Designing a minibinder against a DUF1934 domain-containing protein

The binder covers a surface built from strands and their adjoining loops on a DUF1934 domain-containing protein from Lachnospiraceae bacterium. Aromatic, methionine and isoleucine side chains make much of this surface hydrophobic, with several glutamates among them.

Target sequence: MEVTMKRDVLVYVRGIQYLMDEPQDEPEEPIELVVPGTYTVEDGVETVEYDEIFEGFENNPARNRIEIRDGSVEVHKTGAAEVDMVFIPGKRNLAYYTTPFGTIEMGISTMAVNTKREKDNINVRVEYALAMNSELVADCVLDMKVGMKNYA

Starting binder, 66 residues with three helices: MSEEEAFLKAIDEFEESEEPSENVSPIQRFVYSFPPGSSKKLTRSSYRILKIVLRYLKEQILERLQ

Predicted structure:
């Protein structure tokens, strides 16, 4: 196993959720998270790692590992809760969102995964439908940009 | 009060709110940033999803306490 590149990056992440059961009178503006992270390439797999810090719980961050593969994306979150999500276009995958108080079975139906390289960044967009305990909850979009300072 | 009973109380207090507080409640850290791409500040949609998550967790706790 060989790491062929490692860089400090800025990670721009936002999610958009369109609830199935609740009408929306106004468009929501997504909130963008901008955090430092690391980008590595290992055996052809691009991995982005970043922490999310909660006010009042700075000692227990949510830790995210995003694996960008050819045509697919994996999201692994650890910390106070754990989940492993696999996004493969055209597939339905189960994910288990585990907390100290219980586990939620999630259904992930992926419509699209698009990875686009630009001069100084990598853009990842995942479109999927989210179910919880077999009930359809929302159509979701995950947008991530990885800013590659000194990339070129 | 057990941790589960304290968590149930915290869920009830959270569910009384119509919009997210600037202060992150203790329960949000367990389900914060869900689904992926959510931030520590919640949109209306992500706040509603969080309420659904908490409802399912509450049901599981109550099943164990019966």

Every structure and binding outcome described here comes from computation rather than measurement. Each step mutates the running best, initially the starting binder, and its mutations are carried forward only if they are predicted to boost binding.

1. What happens when F34I and I61W are made together? The binder's loop residue F34 rests against target M85, Y97, M106 and M132, and I61 in helix 3 meets target F101. Prediction: Computed binding goes down sharply, and the binder cannot be placed reliably. Isoleucine may fill the methionine-rich site poorly, or tryptophan may crowd F101, but the two effects cannot be separated.

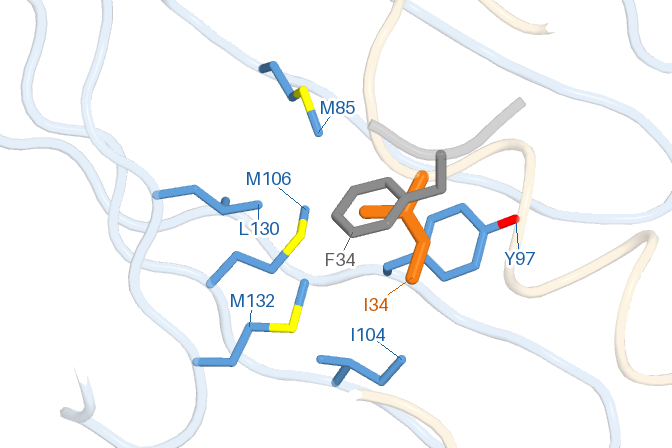
F34I near target M85, Y97, M106 and M132, with the old side chain gray, the new one orange and target residues blue. These views use one predicted model apiece and draw its polar contacts as dashes; only those that persist from model to model count as bonds in the text.

2. How does the pair F30K and F34L fare? Binder F30 in helix 2 touches target A80, P100 and F101, while F34 sits among target Y97 and the methionines. Prediction: The pair is predicted to diminish binding greatly. No dependable bound arrangement emerges. Removing both rings and putting a charge beside nonpolar residues probably spoils the hydrophobic fit, though either mutation could be responsible.

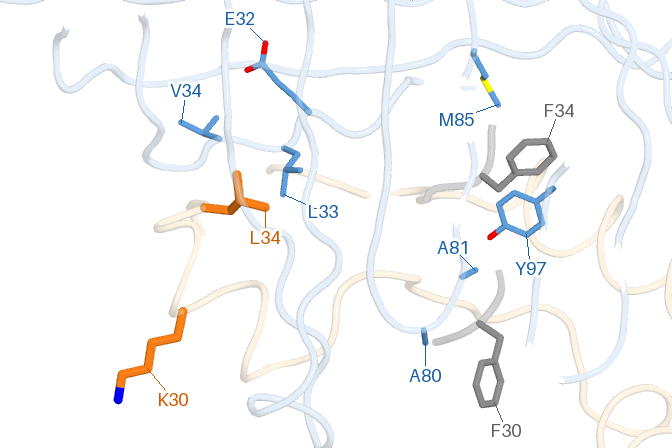
F30K and F34L, laid onto the earlier design's pose, near target A80, A81, M85 and Y97.

3. What follows from E3L with I49Y? Binder E3 in helix 1 grazes target F101, and I49 in helix 3 lies against target Q17 and L19. Prediction: Computed binding goes down, and the binder's placement becomes uncertain. Tyrosine may be too bulky for the space isoleucine occupies, although E3L could also contribute.

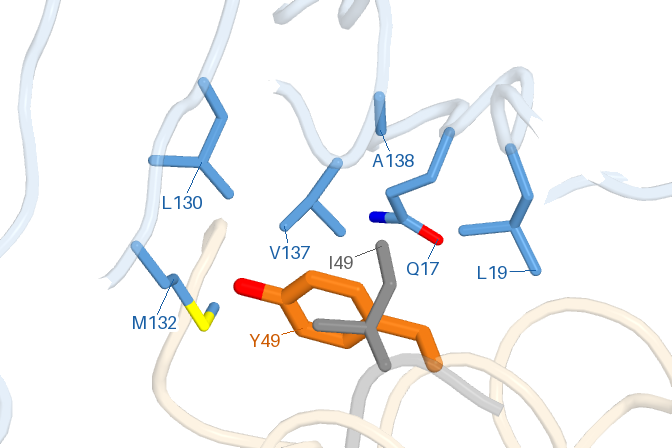
I49Y beside target Q17, L19 and V137.

4. What does K41W do at a binder loop position that only brushes target I31? Prediction: It is predicted to diminish binding. The tryptophan settles against I31, but binder S45 loses its hydrogen bond to target Q24. The large ring may disturb the nearby start of helix 3, at a cost the added packing does not repay.

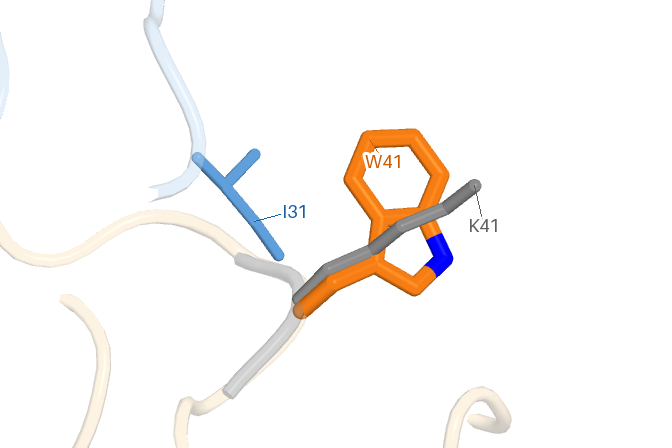
K41W beside target I31.

5. How do S25M and R29F affect the design? Binder S25, in a loop, has no lasting target contact, while R29 in helix 2 lies along target F54 and F57. Prediction: Computed binding stays about level, so neither is kept. Both new side chains reach F54 and F57, and F29 also meets target N60 and A80. Losses elsewhere, including the contact of binder Y56 with target I104, may offset this packing.

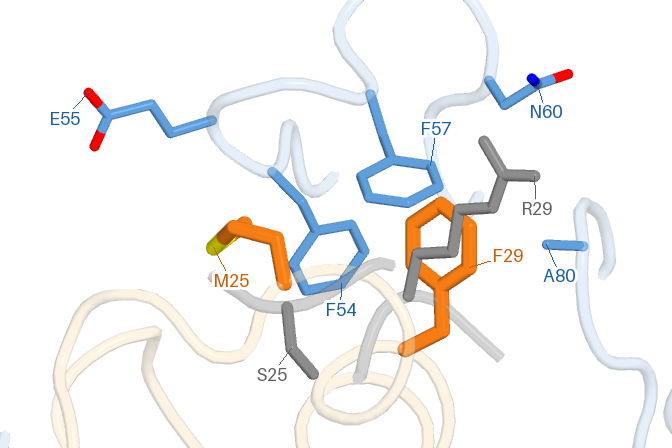
S25M and R29F near target F54, F57, N60 and A80.

6. What is the effect of S46L, where the binder's helix 3 makes only glancing contact with target Q17? Prediction: Computed binding drops. Leucine engages Q17 no more than serine does, and binder S33 loses its hydrogen bond to target E52. The extra bulk seems to shift the interface without finding a partner.

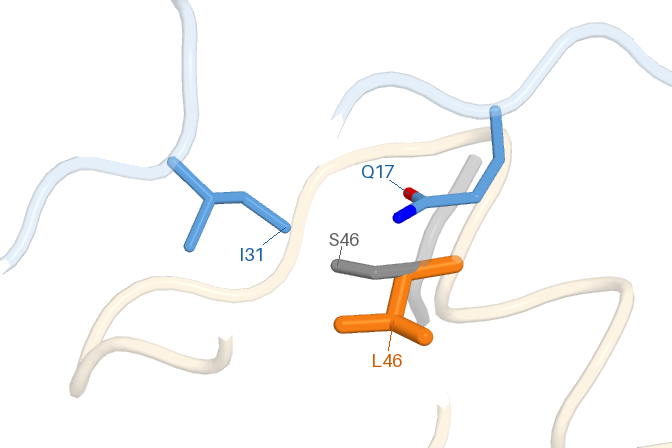
S46L near target Q17 and I31.

7. How does the design respond to L57V? Binder L57 in helix 3 rests on target G102 and I104. Prediction: This mutation is predicted to diminish binding severely, leaving no trustworthy model of the complex. Valine is shorter and less suited to a helix, so lost reach and a less stable helix are both plausible causes.

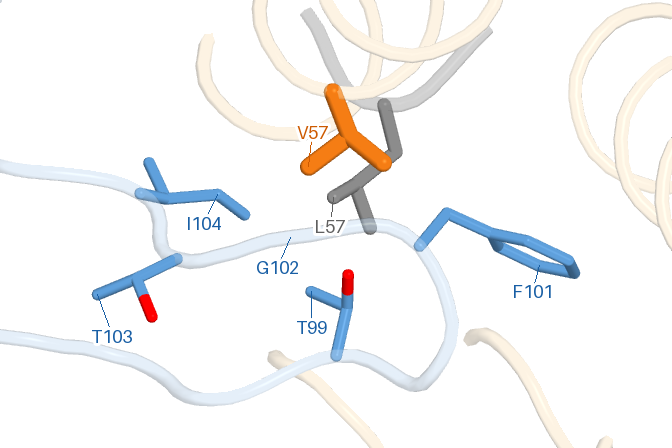
L57V near target F101, G102 and I104.

8. What comes of R44V? Binder R44, at the start of helix 3, hydrogen-bonds through its backbone to target E28. Prediction: Computed binding is essentially unchanged, and arginine stays. Valine makes the same backbone bond, which probably explains why the swap matters so little.

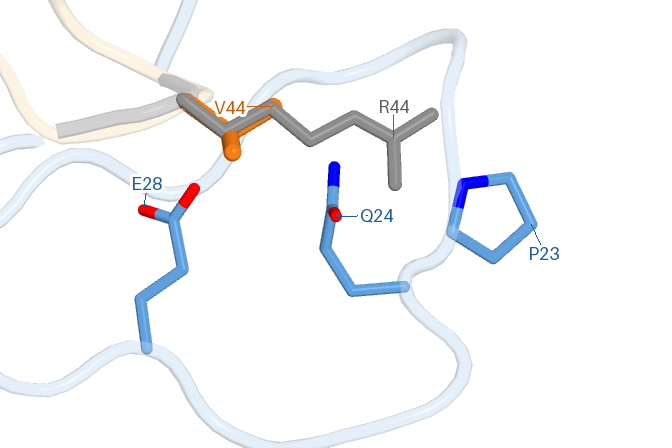
R44V near target P23, Q24 and E28.

9. What does F7W change, given that binder F7 in helix 1 leans on target F101? Prediction: Computed binding goes down. Tryptophan still meets F101, but binder F30 loses its hold on target P100 and F101. The larger ring may displace F30 from the target loop they share.

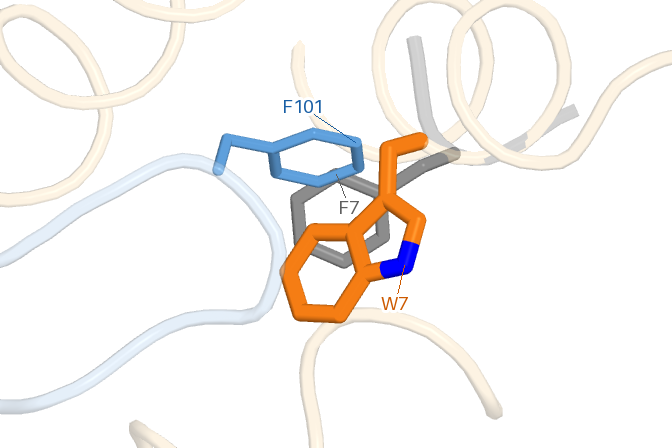
F7W beside target F101.

10. What happens with Y32G, which removes a binder loop side chain that lies against target F54? Prediction: It is predicted to boost binding, and the variant becomes the running best. Glycine only skims the target, but binder Q28 now reaches F54, and the backbone hydrogen bond to target Y97 passes from binder F30 to V31. A smaller, more flexible residue may let this stretch settle more comfortably.

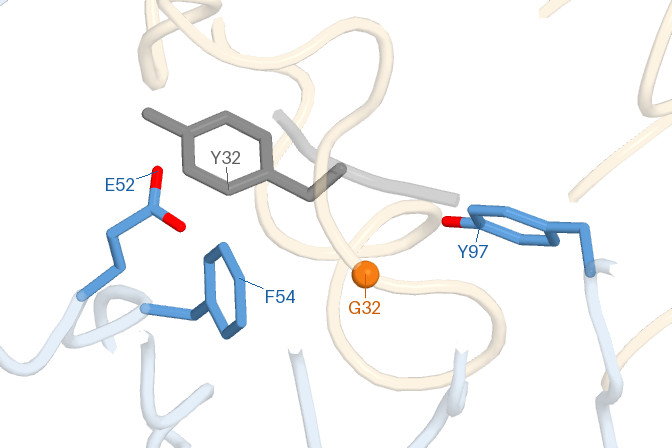
Y32G near target E52, F54 and Y97.

11. With Y32G in place, how does E3F fare? The binder's glutamate in helix 1 scarcely reaches target F101. Prediction: Computed binding holds about steady, and the mutation is left behind. The new ring lies against target P100 and F101, while binder P36 exchanges target L142 for V83 and Y97. These contacts do not explain why nothing is gained.

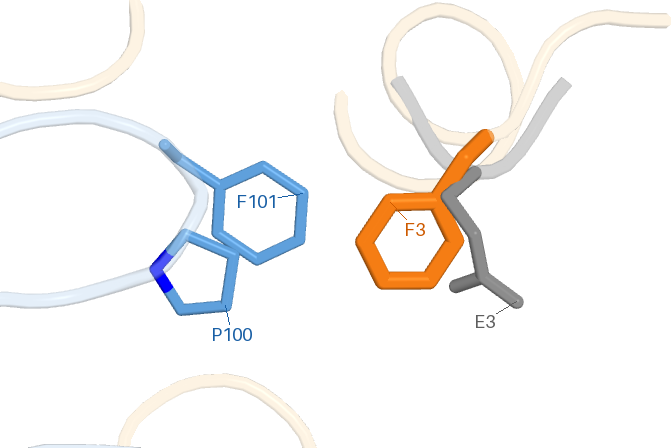
E3F near target P100 and F101.

12. What results from R29Y with P35L? In the running best, binder R29 touches target F57, and loop residue P35 touches target Q17. Prediction: Computed binding goes up, and both mutations join Y32G in the running best. Y29 nestles against target F54, F57 and A80 and hydrogen-bonds to the side chain and backbone of target N60, while L35 hardly reaches Q17. A ring with a polar tip plausibly suits this hydrophobic patch and its asparagine rim, but neither mutation is tested alone.

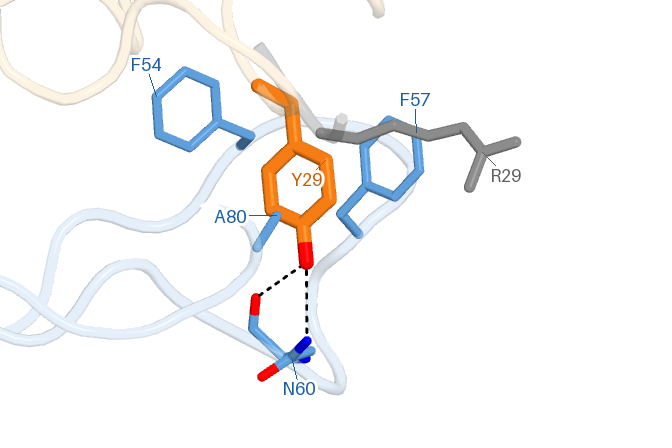
R29Y near target F54, F57, N60 and A80.

13. How do G37V and T43V act together in the binder's long loop? G37 lightly touches target I31, L33 and E52, while T43 contacts target E28 and I31 and hydrogen-bonds to E28. Prediction: Computed binding falls steeply. V37 presses against target V13, G15, I31 and L142, and V43 against target E29 and I31. Losing the threonine hydroxyl may loosen the loop, while bulk at position 37 may reshape it.

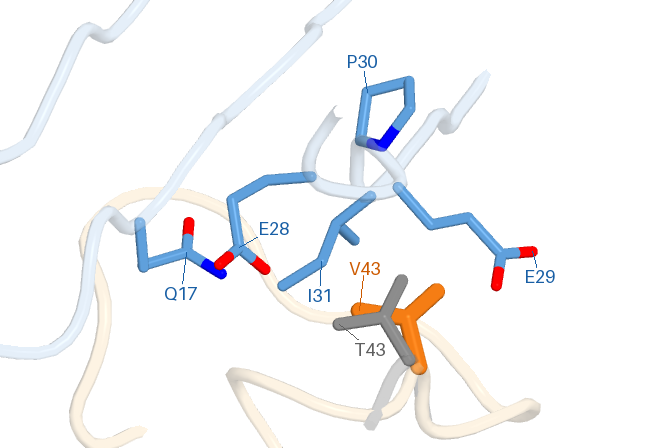
T43V near target E28, E29 and I31.

14. What does G37V do alone, replacing the binder glycine that skims target I31, L33 and E52? Prediction: It is predicted to diminish binding, though less than the pair in step 13. Valine contacts target V13 and I31, but binder S33 loses its backbone bond to target K77, and binder F34 leaves target M106. The loop probably needs glycine's small size or flexibility, and the comparison suggests that T43V adds its own cost.

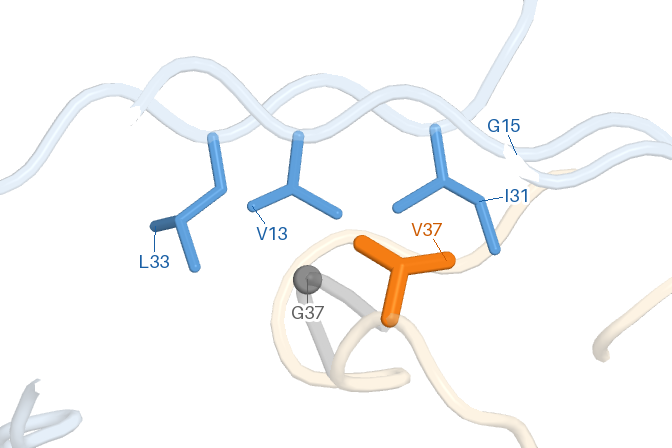
G37V near target V13, G15, I31 and L33, with the old binder laid onto the new pose.

15. What is the effect of V31N? Binder V31, ending helix 2, rests on target T99 and makes a backbone hydrogen bond to target Y97. Prediction: Computed binding goes down by a wide margin. Asparagine loses both contacts and sits loosely near target F54, N60 and A80, while binder Y29 parts from target F54 and F57. A polar residue here appears to unseat the end of the helix.

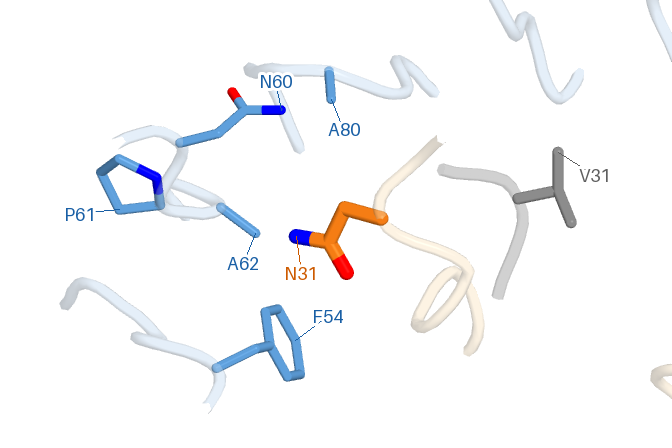
V31N near target F54, N60, A62 and A80, with the old binder laid onto the new pose.

16. How does P26M with Y56S turn out? Binder P26 in helix 2 touches target F57. Binder Y56 in helix 3 covers target I104, M132 and N133, hydrogen-bonding to target E135 and the M132 backbone. Prediction: Together they are predicted to diminish binding. M26 still meets F57, whereas S56 offers only a hydrogen bond to N133. Lost tyrosine contacts are a likely cause, though a role for P26M cannot be excluded.

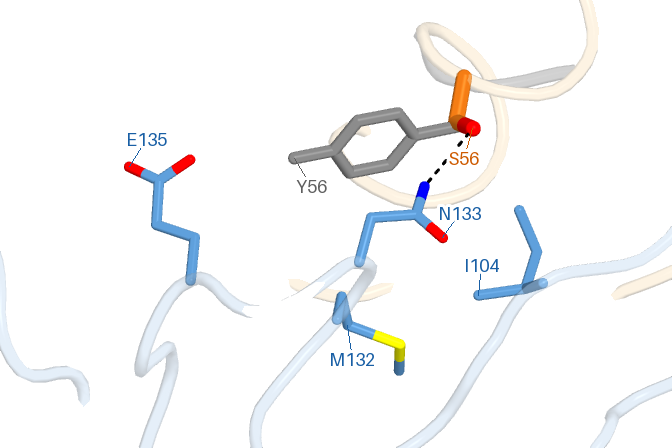
Y56S near target I104, M132, N133 and E135.

17. What follows from Y29E? The binder's tyrosine lies against target F54, F57 and A80 and hydrogen-bonds to target N60. Prediction: Computed binding drops sharply. Glutamate keeps the same partners, although the bond to the N60 backbone disappears. Since the contacts look so similar, the likely cost is chemical: a charged carboxylate replaces an aromatic ring on a hydrophobic patch.

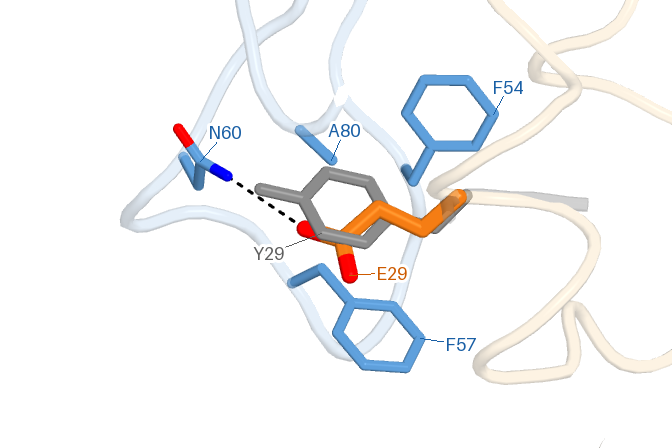
Y29E near target F54, F57, N60 and A80.

18. What do V31L and Y56E do together? Binder V31 engages target Y97 and T99, and binder Y56 engages target I104, M132, N133 and E135. Prediction: The combination is predicted to diminish binding greatly. L31 keeps valine's partners, but E56 retains only M132, and binder F34 loses contact with that methionine. Removing the ring and placing a negative charge near E135 may be responsible, though leucine's bulk could also matter.

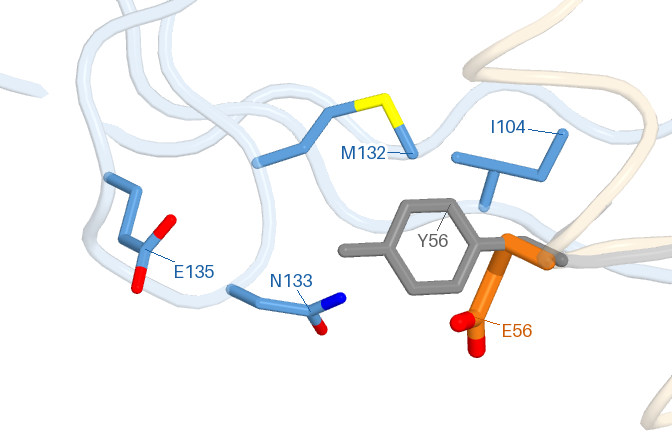
Y56E near target I104, M132, N133 and E135.

The best design overall comes from step 12 and carries R29Y, Y32G and P35L. Its computed binding is far above that of the starting binder, and its interface is predicted with confidence.

Final sequence: MSEEEAFLKAIDEFEESEEPSENVSPIQYFVGSFLPGSSKKLTRSSYRILKIVLRYLKEQILERLQ

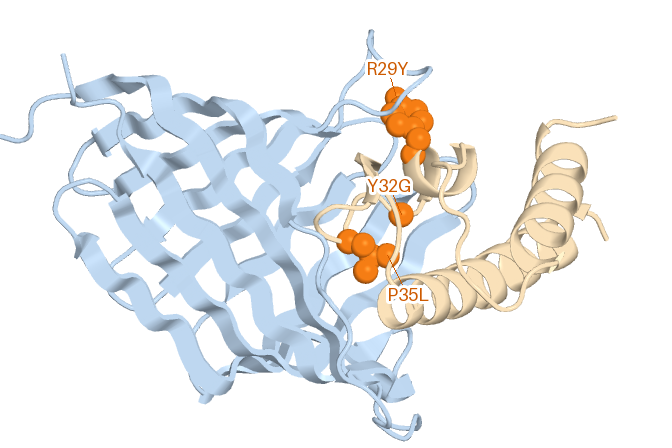
The final complex, with the target pale blue, the binder pale orange and the side chains that differ from the start as orange spheres.

The predictions favor a binder that covers this target's hydrophobic patches with well-fitted side chains and hydrogen-bonds at their edges. In helix 2, that means tyrosine at 29 against target F54, F57 and N60, and a nonpolar residue such as valine at 31 beside target Y97 and T99. The following loop does best with glycine at 32 and 37, and probably a hydroxyl at 43 for target E28. Helix 3 favors leucine at 57 against target G102 and I104.

Binder F30, F34, I49, Y56 and I61 also carry the modelled interface, although each is changed only alongside another mutation. The predictions support keeping them, particularly the rings of F34 and Y56 around target M132. Binder R48 and R55 form salt bridges with target E22 and E135, respectively, but their importance is untested.

The predictions disfavor a negative charge at binder position 29, a polar residue at 31, a shorter side chain at 57, and added bulk at 7, 37, 41 or 46. New hydrophobic contacts are not enough on their own, since they often come with losses elsewhere in the interface.